# Nanobody mutations against ribosomal protein L30

Our target is the 50S ribosomal protein L30 from Candidatus Woesearchaeota.

Target sequence: MAKKKEISEELKLLKEKVKDGKAILGTERVLKQLRLGNLDRIFLASNCPSEVKKDLTINAGLVGATLIDLELSNEELGVLCKKNFFITVLGIVKE

Starting nanobody, numbered sequentially along the chain: EVQLVESGGGVVQPGGSLRLSCVASRIIDSLETIAWYRQTPGNQRDWLATIDDDDEPQYADSVKGRFTVSRDNAKNTVYLQMNSLRPEDTALYYCRDFIRAYWGQGTLVTVSS

In silico complex, binder last:
Amino acid sequence: MAKKKEISEELKLLKEKVKDGKAILGTERVLKQLRLGNLDRIFLASNCPSEVKKDLTINAGLVGATLIDLELSNEELGVLCKKNFFITVLGIVKE
Amino acid sequence: EVQLVESGGGVVQPGGSLRLSCVASRIIDSLETIAWYRQTPGNQRDWLATIDDDDEPQYADSVKGRFTVSRDNAKNTVYLQMNSLRPEDTALYYCRDFIRAYWGQGTLVTVSS
């Protein structure tokens, strides 16, 4: 319902931002930019390790970034973003 | 509520071909990024192929050269053409909309003599 529709809209935004070069890919790079306050939102693959998710959740809360849990695995997120590698964490830069 | 419906499964001999279809249960603007999966008993669903209107289709190594994914926008349908089928291709085949997170119920493909 509303939750499903909102995730669909977030995934469309994700695709657009990756295409425009406005996305940060990878856990280490996302965490770095998140701590700097440079990210509007972050997306986590469904199989994101629990320790990584805990760190990102804390940091997102501290800087006020939106955290979105996806039902896509890191392989599927890579496919969605048209990359030849797995994507566990993705961040959208602030404009 | 929108659901995806797979069809075209059946029994086919090794070396044969089948074309699967994926269509929404009711009219929607368009299908988004559509992926095909298959599942054998006791295993997770394996990704096979994905198609988006804006880009070239992508394939898993296990099916490259044998399977082709395509879209017919007029019918709002995505197809999976399966050629040179092998017994190990026997599985329940699903389509999935990555954006809307819809799944179908699956269509059974059996490859046997």

Every structure and every binding outcome here is computed by a prediction model; nothing has been measured.

## CDR1 and CDR3

The starting design is our first reference. The first variant carries three mutations: Glu32 to Lys in CDR1, and Arg96 to Lys and Phe98 to Leu in CDR3. Toward the target, it is predicted to be by far the weaker binder. In the reference, the binder's Glu32 forms a salt bridge with target Lys12, Arg96 pairs with target Glu76, and Phe98 rests against target Leu72, Glu76, Val79 and Leu80. The variant gives no reliable model of the contacts. One likely problem is Lys32, which brings positive charge toward a target lysine. The reference stays as it was.

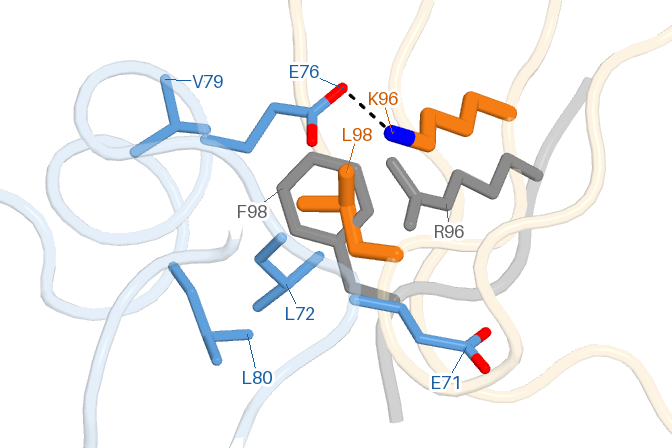
Close-up of Phe98 to Leu and Arg96 to Lys, with the old side chains gray, the new ones orange, and target residues Glu71, Leu72, Glu76, Val79 and Leu80 blue. Here and below, any dashes link polar atoms that lie close in one sampled model; only those that persist from model to model count as bonds in the text.

Next come Glu32 to Asp in CDR1 and Arg100 to Asn in CDR3. Probably, the pair leaves the binder holding the target more tightly, by prediction. Asp32 keeps the negative charge and now bridges to target Lys15 instead of Lys12. Arg100 sat close to target Lys12, like charge near like; Asn100 is neutral and makes only slight contact with target Lys4 and Ser8. Relief of that repulsion may help, though the two mutations are not separated. Both carry forward into the new reference.

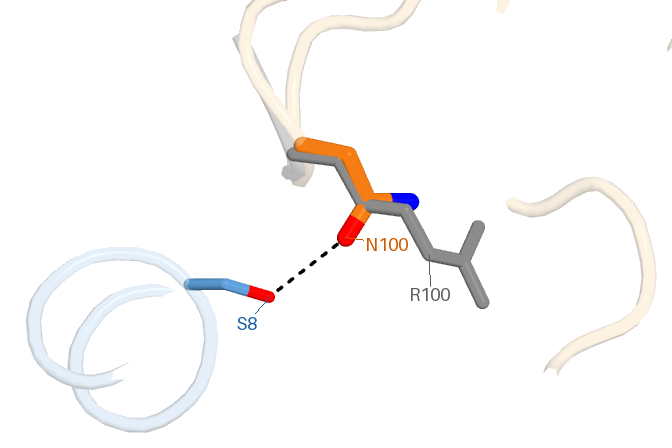
Close-up of Arg100 to Asn, with target residue Ser8.

## CDR2 and CDR3, then CDR1

This variant combines Thr50 to Ile and Gln58 to Ile in CDR2 with Phe98 to Asn in CDR3. With all three installed, the binder should prove far inferior, according to the model. In the reference, Thr50 touches target Val79, Gln58 hydrogen-bonds to that residue's backbone, and Phe98 covers the largely nonpolar patch of Leu72, Val79 and Leu80. The new contacts cannot be modelled reliably. Polar Asn98 is probably a poor match for that patch, but the blame cannot be divided. The reference is unchanged.

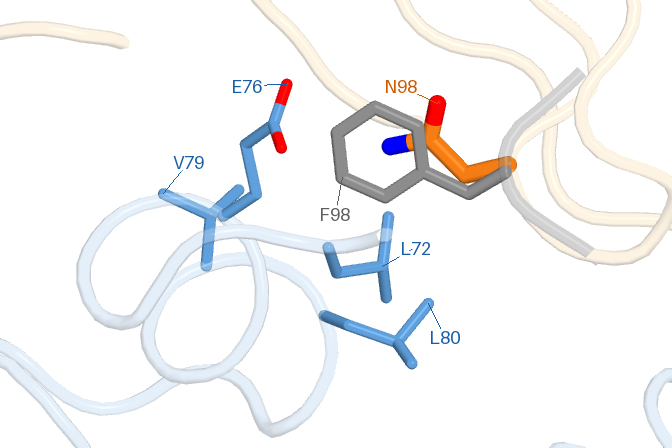
Close-up of Phe98 to Asn, with target residues Leu72, Glu76, Val79 and Leu80.

Now three more: Thr33 to Asp in CDR1, with Arg96 to His and Ala101 to Tyr in CDR3. Taken together, they may well bind the target more tightly than the reference, the model predicts. Thr33 hydrogen-bonded to target Lys15; Asp33 forms a salt bridge with it. His96 trades the charged pairing with target Glu76 for a hydrogen bond. Tyr101 adds a large side chain that lies along target Glu71, Leu72 and Glu76, hydrogen-bonding to Glu76 and to the backbone of Glu71. Nearby, the binder's Asp32 moves its salt bridge back to target Lys12. The added charge pairing and aromatic surface plausibly contribute, but no single mutation can take the credit. All three join the reference.

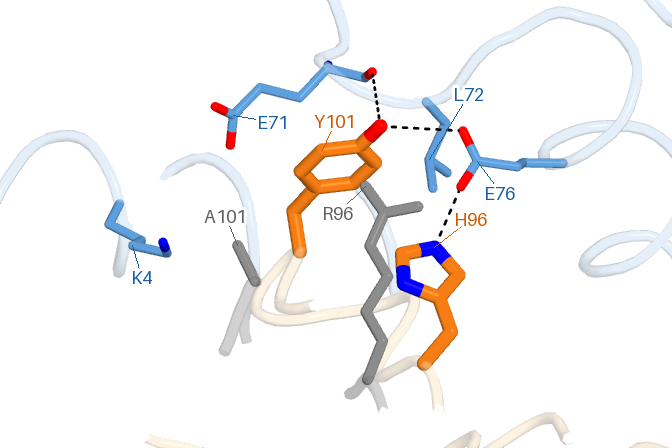
Close-up of Ala101 to Tyr and Arg96 to His, with target residues Lys4, Glu71, Leu72 and Glu76.

## CDR1, the CDR3 tip and CDR2

A single mutation follows in CDR1, Asp32 to Gln. Its predicted effect on binding is strongly detrimental. Asp32 bridges to target Lys12; Gln32 only grazes that lysine. Asn100 gains a hydrogen bond to target Ser8, which evidently does not compensate in the model. The likely reason is simple: glutamine has no charge to offer a lysine. Asp32 stays in the reference.

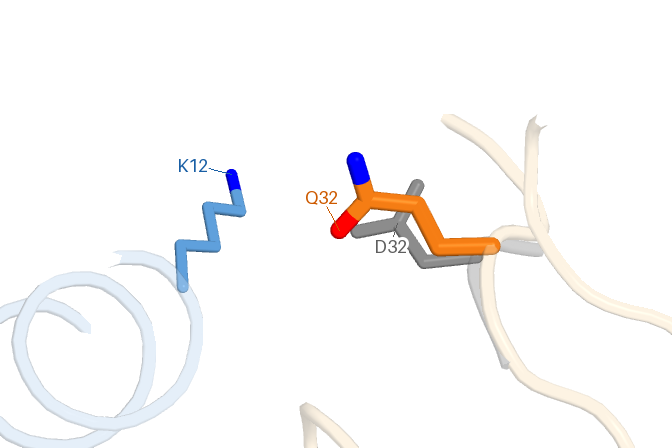
Close-up of Asp32 to Gln, with target residue Lys12.

In CDR3, the next mutation is Ile99 to Val. Toward the target, this variant is predicted to be the weaker binder. Both side chains rest against target Ser8, so the direct contact looks much the same, but the binder's Asp32 loses its salt bridge with target Lys12. Valine is slightly smaller and may fill the site less well, although the contacts explain this only partly. Ile99 remains.

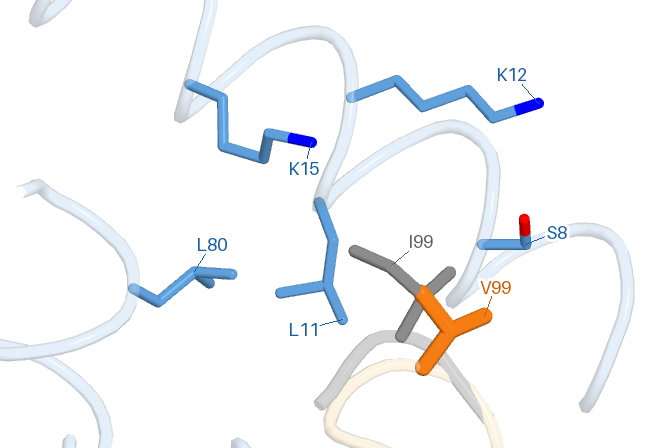
Close-up of Ile99 to Val, with target residues Ser8, Leu11, Lys12, Lys15 and Leu80.

Over in CDR2, Asp54 becomes Gln. Probably, this leaves the binder holding the target less tightly, by prediction. Before and after, residue 54 has only marginal contact with target Lys19, while the framework residue Tyr37 loses its hydrogen bond to target Glu75. Losing a negative charge near a lysine may matter even without a formed salt bridge. Asp54 stays.

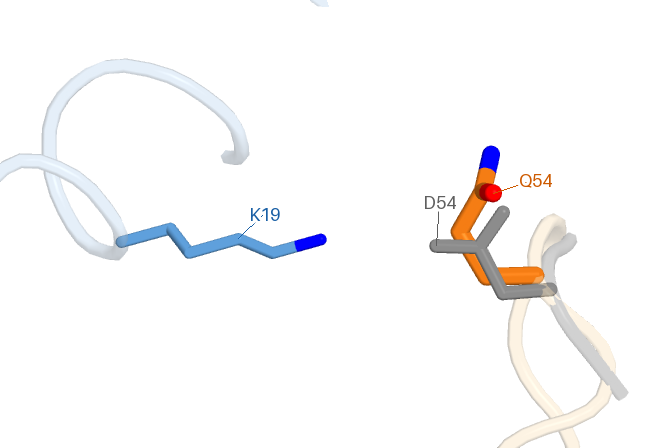
Close-up of Asp54 to Gln, with target residue Lys19.

## CDR3 and its partners

Three mutations come together here: Asp53 to Ile in CDR2, and Tyr101 to Val and Tyr102 to Phe in CDR3. With them installed, the binder is expected to prove far inferior. Asp53 forms a salt bridge with target Lys15, Tyr101 holds target Glu71, Leu72 and Glu76, and Tyr102 lies at the edge of target Lys4. The replacement contacts are not modelled reliably. Ile53 cannot pair with a lysine, and Val101 cannot hydrogen-bond through its side chain; either loss could contribute. The reference stands.

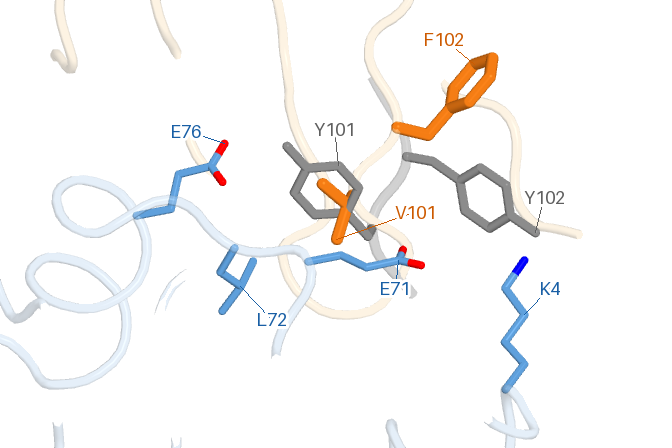
Close-up of Tyr101 to Val and Tyr102 to Phe, with target residues Lys4, Glu71, Leu72 and Glu76.

Tyr102 to Phe returns, now paired with Asp32 to Asn in CDR1. Taken together, they may well bind the target less tightly than the reference, the model predicts. Phe102 makes fuller contact with target Lys4 than Tyr102 did, but Asn32 has no steady contact where Asp32 bridged to target Lys12. The missing charge is the likelier cause, since the neutral glutamine at 32 also fared badly. Neither mutation is kept.

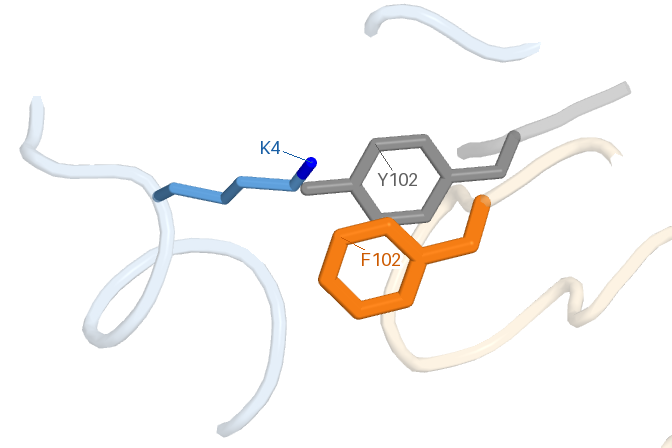
Close-up of Tyr102 to Phe, with target residue Lys4.

At position 96 in CDR3, His goes to Arg, the residue found in the starting design. The predicted effect on binding is strongly detrimental. Arg96 does gain a salt bridge with target Glu76 and a hydrogen bond to the backbone of Glu71. Yet Tyr101 loses its hydrogen bond to Glu76, and Asp32 its salt bridge with target Lys12. Perhaps the larger, charged side chain disturbs its neighbors; the contacts alone do not settle it. His96 stays.

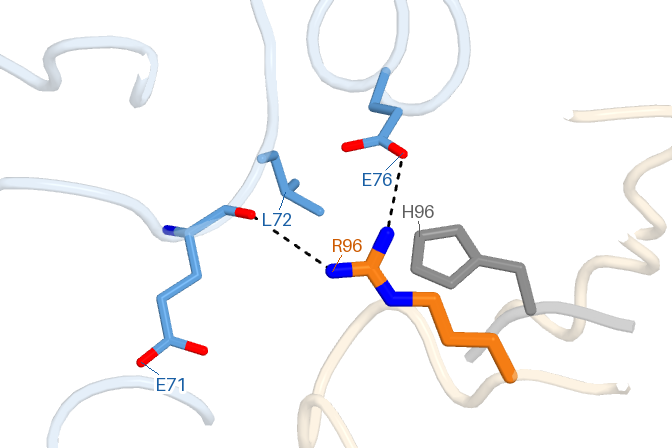
Close-up of His96 to Arg, with target residues Glu71, Leu72 and Glu76.

Another trio: Asp32 to Gln in CDR1, with Asn100 to Arg and Tyr101 to Gly in CDR3. Toward the target, this variant is predicted to be much the weaker binder. The reference has the Asp32 bridge to target Lys12, a hydrogen bond from the backbone of Asn100 to target Lys4, and the broad Tyr101 contact. None of the replacements is placed reliably. Glycine removes the Tyr101 side chain altogether, a probable loss among several. The reference is unchanged.

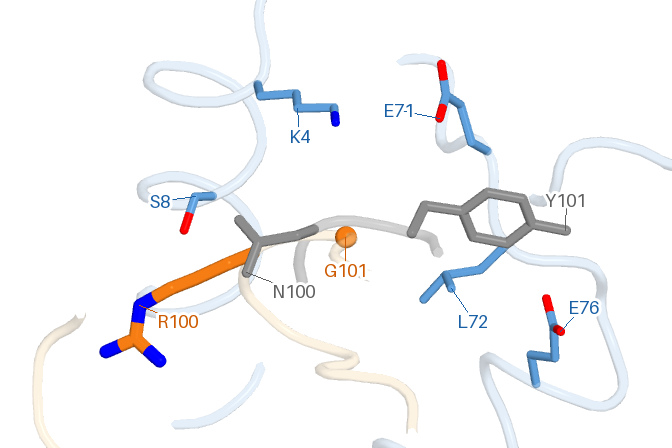
Close-up of Tyr101 to Gly and Asn100 to Arg, with target residues Lys4, Ser8, Glu71, Leu72 and Glu76.

## CDR2 and the end of CDR3

This variant joins Asp53 to Ala in CDR2 with Ile99 to Val and Tyr102 to Ser in CDR3. Probably, the trio leaves the binder holding the target far less tightly, by prediction. Ala53 loses the salt bridge to target Lys15, Ser102 has no steady contact, and Val99 still touches target Ser8. Asp32 also loses its bridge to target Lys12. Fewer charge pairs with the target's lysines may explain much of this, but the shares are unknown. Nothing carries forward.

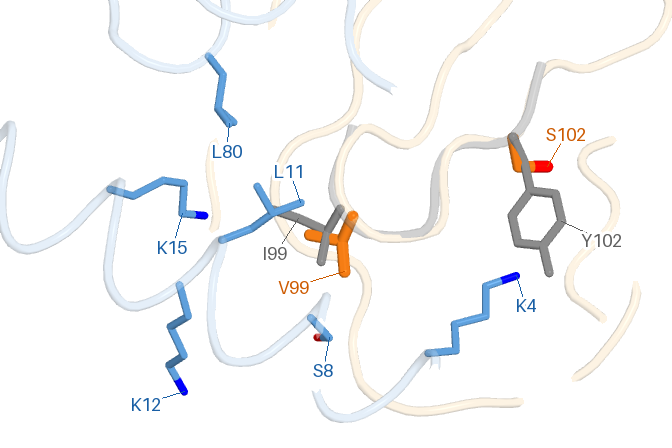
Close-up of Ile99 to Val and Tyr102 to Ser, with target residues Lys4, Ser8, Leu11, Lys12, Lys15 and Leu80.

In CDR2, Thr50 becomes Arg, alone. With it installed, the binder is predicted to prove far inferior. Thr50 has slight contact with target Val79; Arg50 reaches Val79 and Leu80 and hydrogen-bonds to the Val79 backbone. It also sits close to target Lys15, while Asp32 loses its salt bridge and Asp33 its close contact with Lys15 and Leu80. Repulsion between like charges probably outweighs the added contact. Thr50 stays.

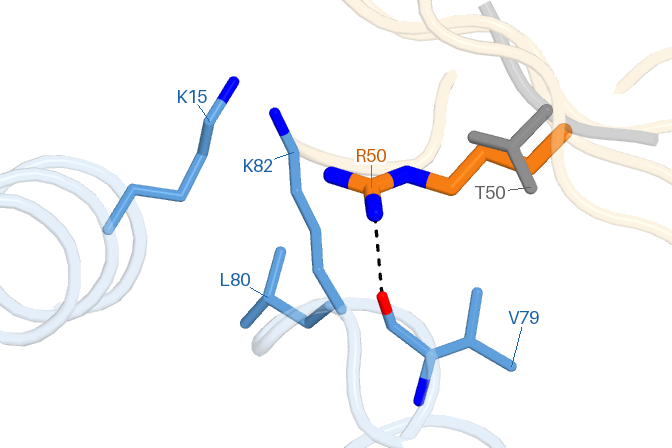
Close-up of Thr50 to Arg, with target residues Lys15, Val79, Leu80 and Lys82.

## The body of CDR3, with CDR1 and CDR2

Two CDR3 neighbors change next, His96 to Tyr and Tyr101 to His. Taken together, they may well bind the target far less tightly than the reference, the model predicts. In the reference both residues hydrogen-bond to target Glu76, and Tyr101 also covers Leu72. The rearranged contacts cannot be modelled reliably, so they offer no firm explanation; the same two kinds of side chain are perhaps not interchangeable here. The reference stands.

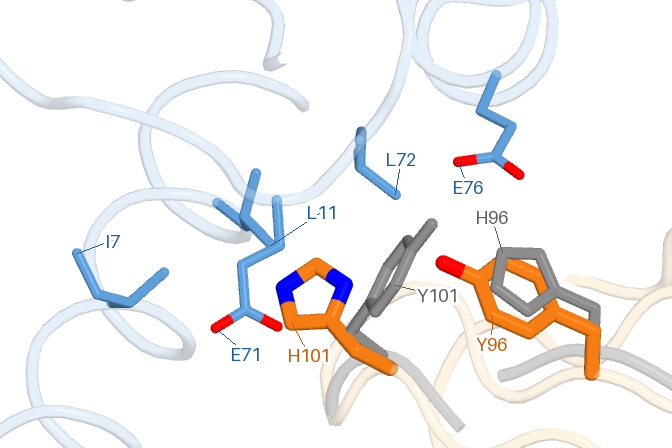
Close-up of Tyr101 to His and His96 to Tyr, with target residues Ile7, Leu11, Glu71, Leu72 and Glu76.

Glu56 to Gly in CDR2 is then combined with Tyr101 to Thr in CDR3. The predicted effect on binding is strongly detrimental. Glu56 only skims target Lys82, whereas Tyr101 makes broad contact with Glu71, Leu72 and Glu76. The new contacts are not modelled reliably. Threonine can still hydrogen-bond but lacks the aromatic ring, a likely loss, though Gly56 may share in it. Both original residues remain.

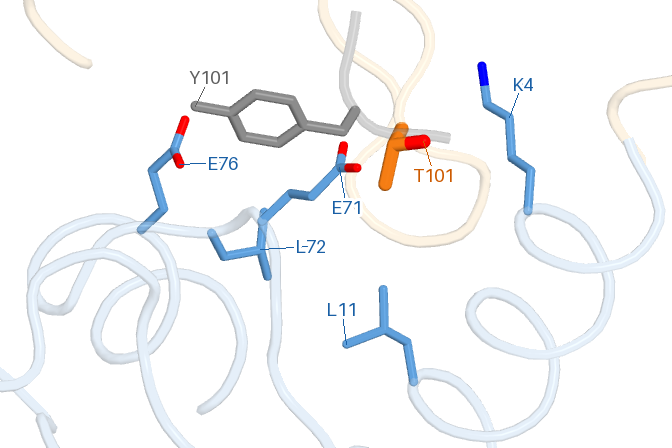
Close-up of Tyr101 to Thr, with target residues Lys4, Leu11, Glu71, Leu72 and Glu76.

Phe98 to Leu, present in the very first variant, now appears alone. Toward the target, it is predicted to be the stronger binder. Phe98 touches target Leu72, Glu76, Val79 and Leu80; Leu98 touches only Glu76 and Leu80. Asn100 meanwhile gains a hydrogen bond to target Ser8. Leucine stays nonpolar but is smaller, and may suit the present loop better, although a shorter contact list does not itself explain the gain. Leu98 enters the reference.

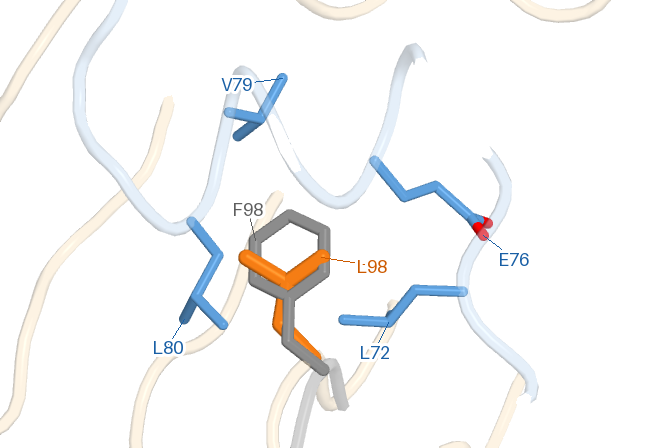
Close-up of Phe98 to Leu, with target residues Leu72, Glu76, Val79 and Leu80.

In CDR1, Asp29 becomes Glu. Probably, this leaves the binder holding the target about as tightly, by prediction. Neither side chain has a steady contact with the target, and the charge is the same, so little change is unsurprising. The reference keeps Asp29.

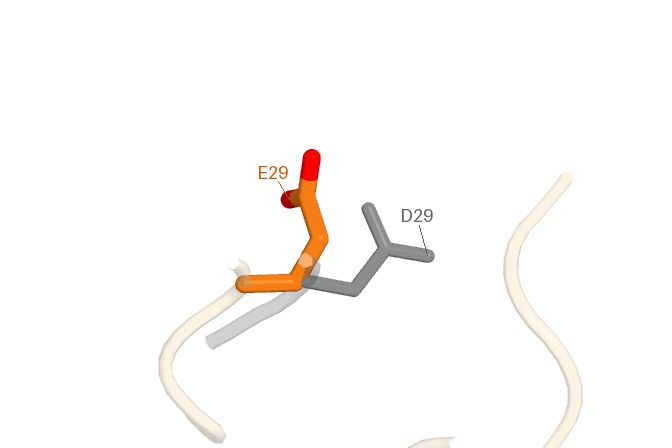
Close-up of Asp29 to Glu, with no target residue close enough to be drawn.

The next variant has Asp33 to Asn in CDR1, and Leu98 to Gly and Tyr101 to Arg in CDR3. With these installed, the binder should prove far inferior, by prediction. Asn33 keeps contact with target Leu80 but loses the salt bridge to Lys15. Gly98 leaves only faint contacts. Arg101 finds a salt bridge with target Glu71 and a hydrogen bond to Ser8, yet sits near Lys4, like charge again, and His96 loses its hydrogen bond to Glu76. Lost charge pairing and lost nonpolar surface are both plausible causes. The reference is unchanged.

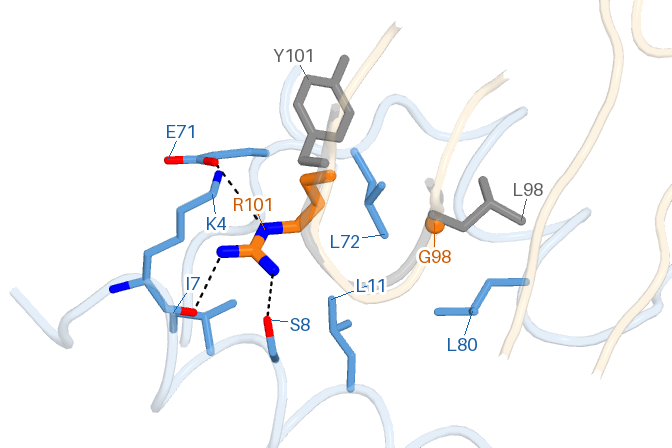
Close-up of Tyr101 to Arg and Leu98 to Gly, with target residues Lys4, Ile7, Ser8, Leu11, Glu71, Leu72 and Leu80.

## The final complex

The overall best is therefore the reference with Asp32, Asp33, His96, Leu98, Asn100 and Tyr101, predicted to bind far better than the starting design.

Final nanobody: EVQLVESGGGVVQPGGSLRLSCVASRIIDSLDDIAWYRQTPGNQRDWLATIDDDDEPQYADSVKGRFTVSRDNAKNTVYLQMNSLRPEDTALYYCHDLINYYWGQGTLVTVSS

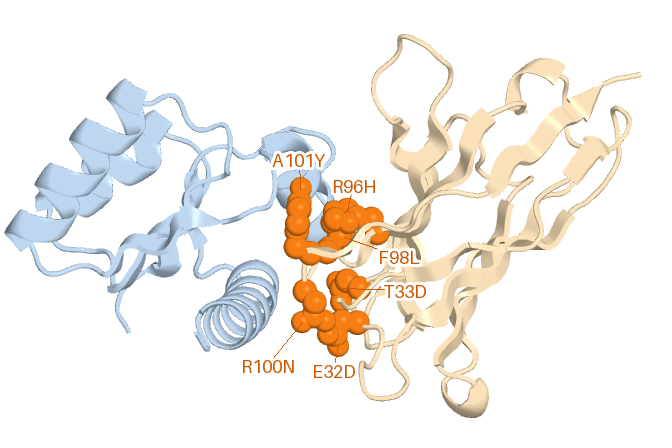
The whole final complex, with the target pale blue, the binder pale orange, and the side chains that differ from the start as orange spheres.

## What this target wants from a binder

The predictions favor negative charge facing the target's lysines. Asp32 has the clearest support, since glutamine alone there is costly, even though the final model shows no steady contact for it. Asp54 is also better than glutamine. Asp33 and Asp53 pair with Lys15, but were replaced only in company. Avoid added positive charge here: Arg50 alone is strongly unfavorable, and arginine at 100 is suspect, though never isolated.

Around Glu71, Leu72 and Glu76, the predictions favor Tyr101, an aromatic side chain that can also hydrogen-bond. Every replacement tried fared far worse, always alongside other mutations. His96 suits this setting better than arginine, despite arginine's salt bridge.

Against Leu80, position 98 wants a nonpolar side chain, with leucine favored over phenylalanine in the later background. Beside Ser8, isoleucine at 99 is favored over valine. A contact gained is not always a better binder, so judge each mutation with its neighbors.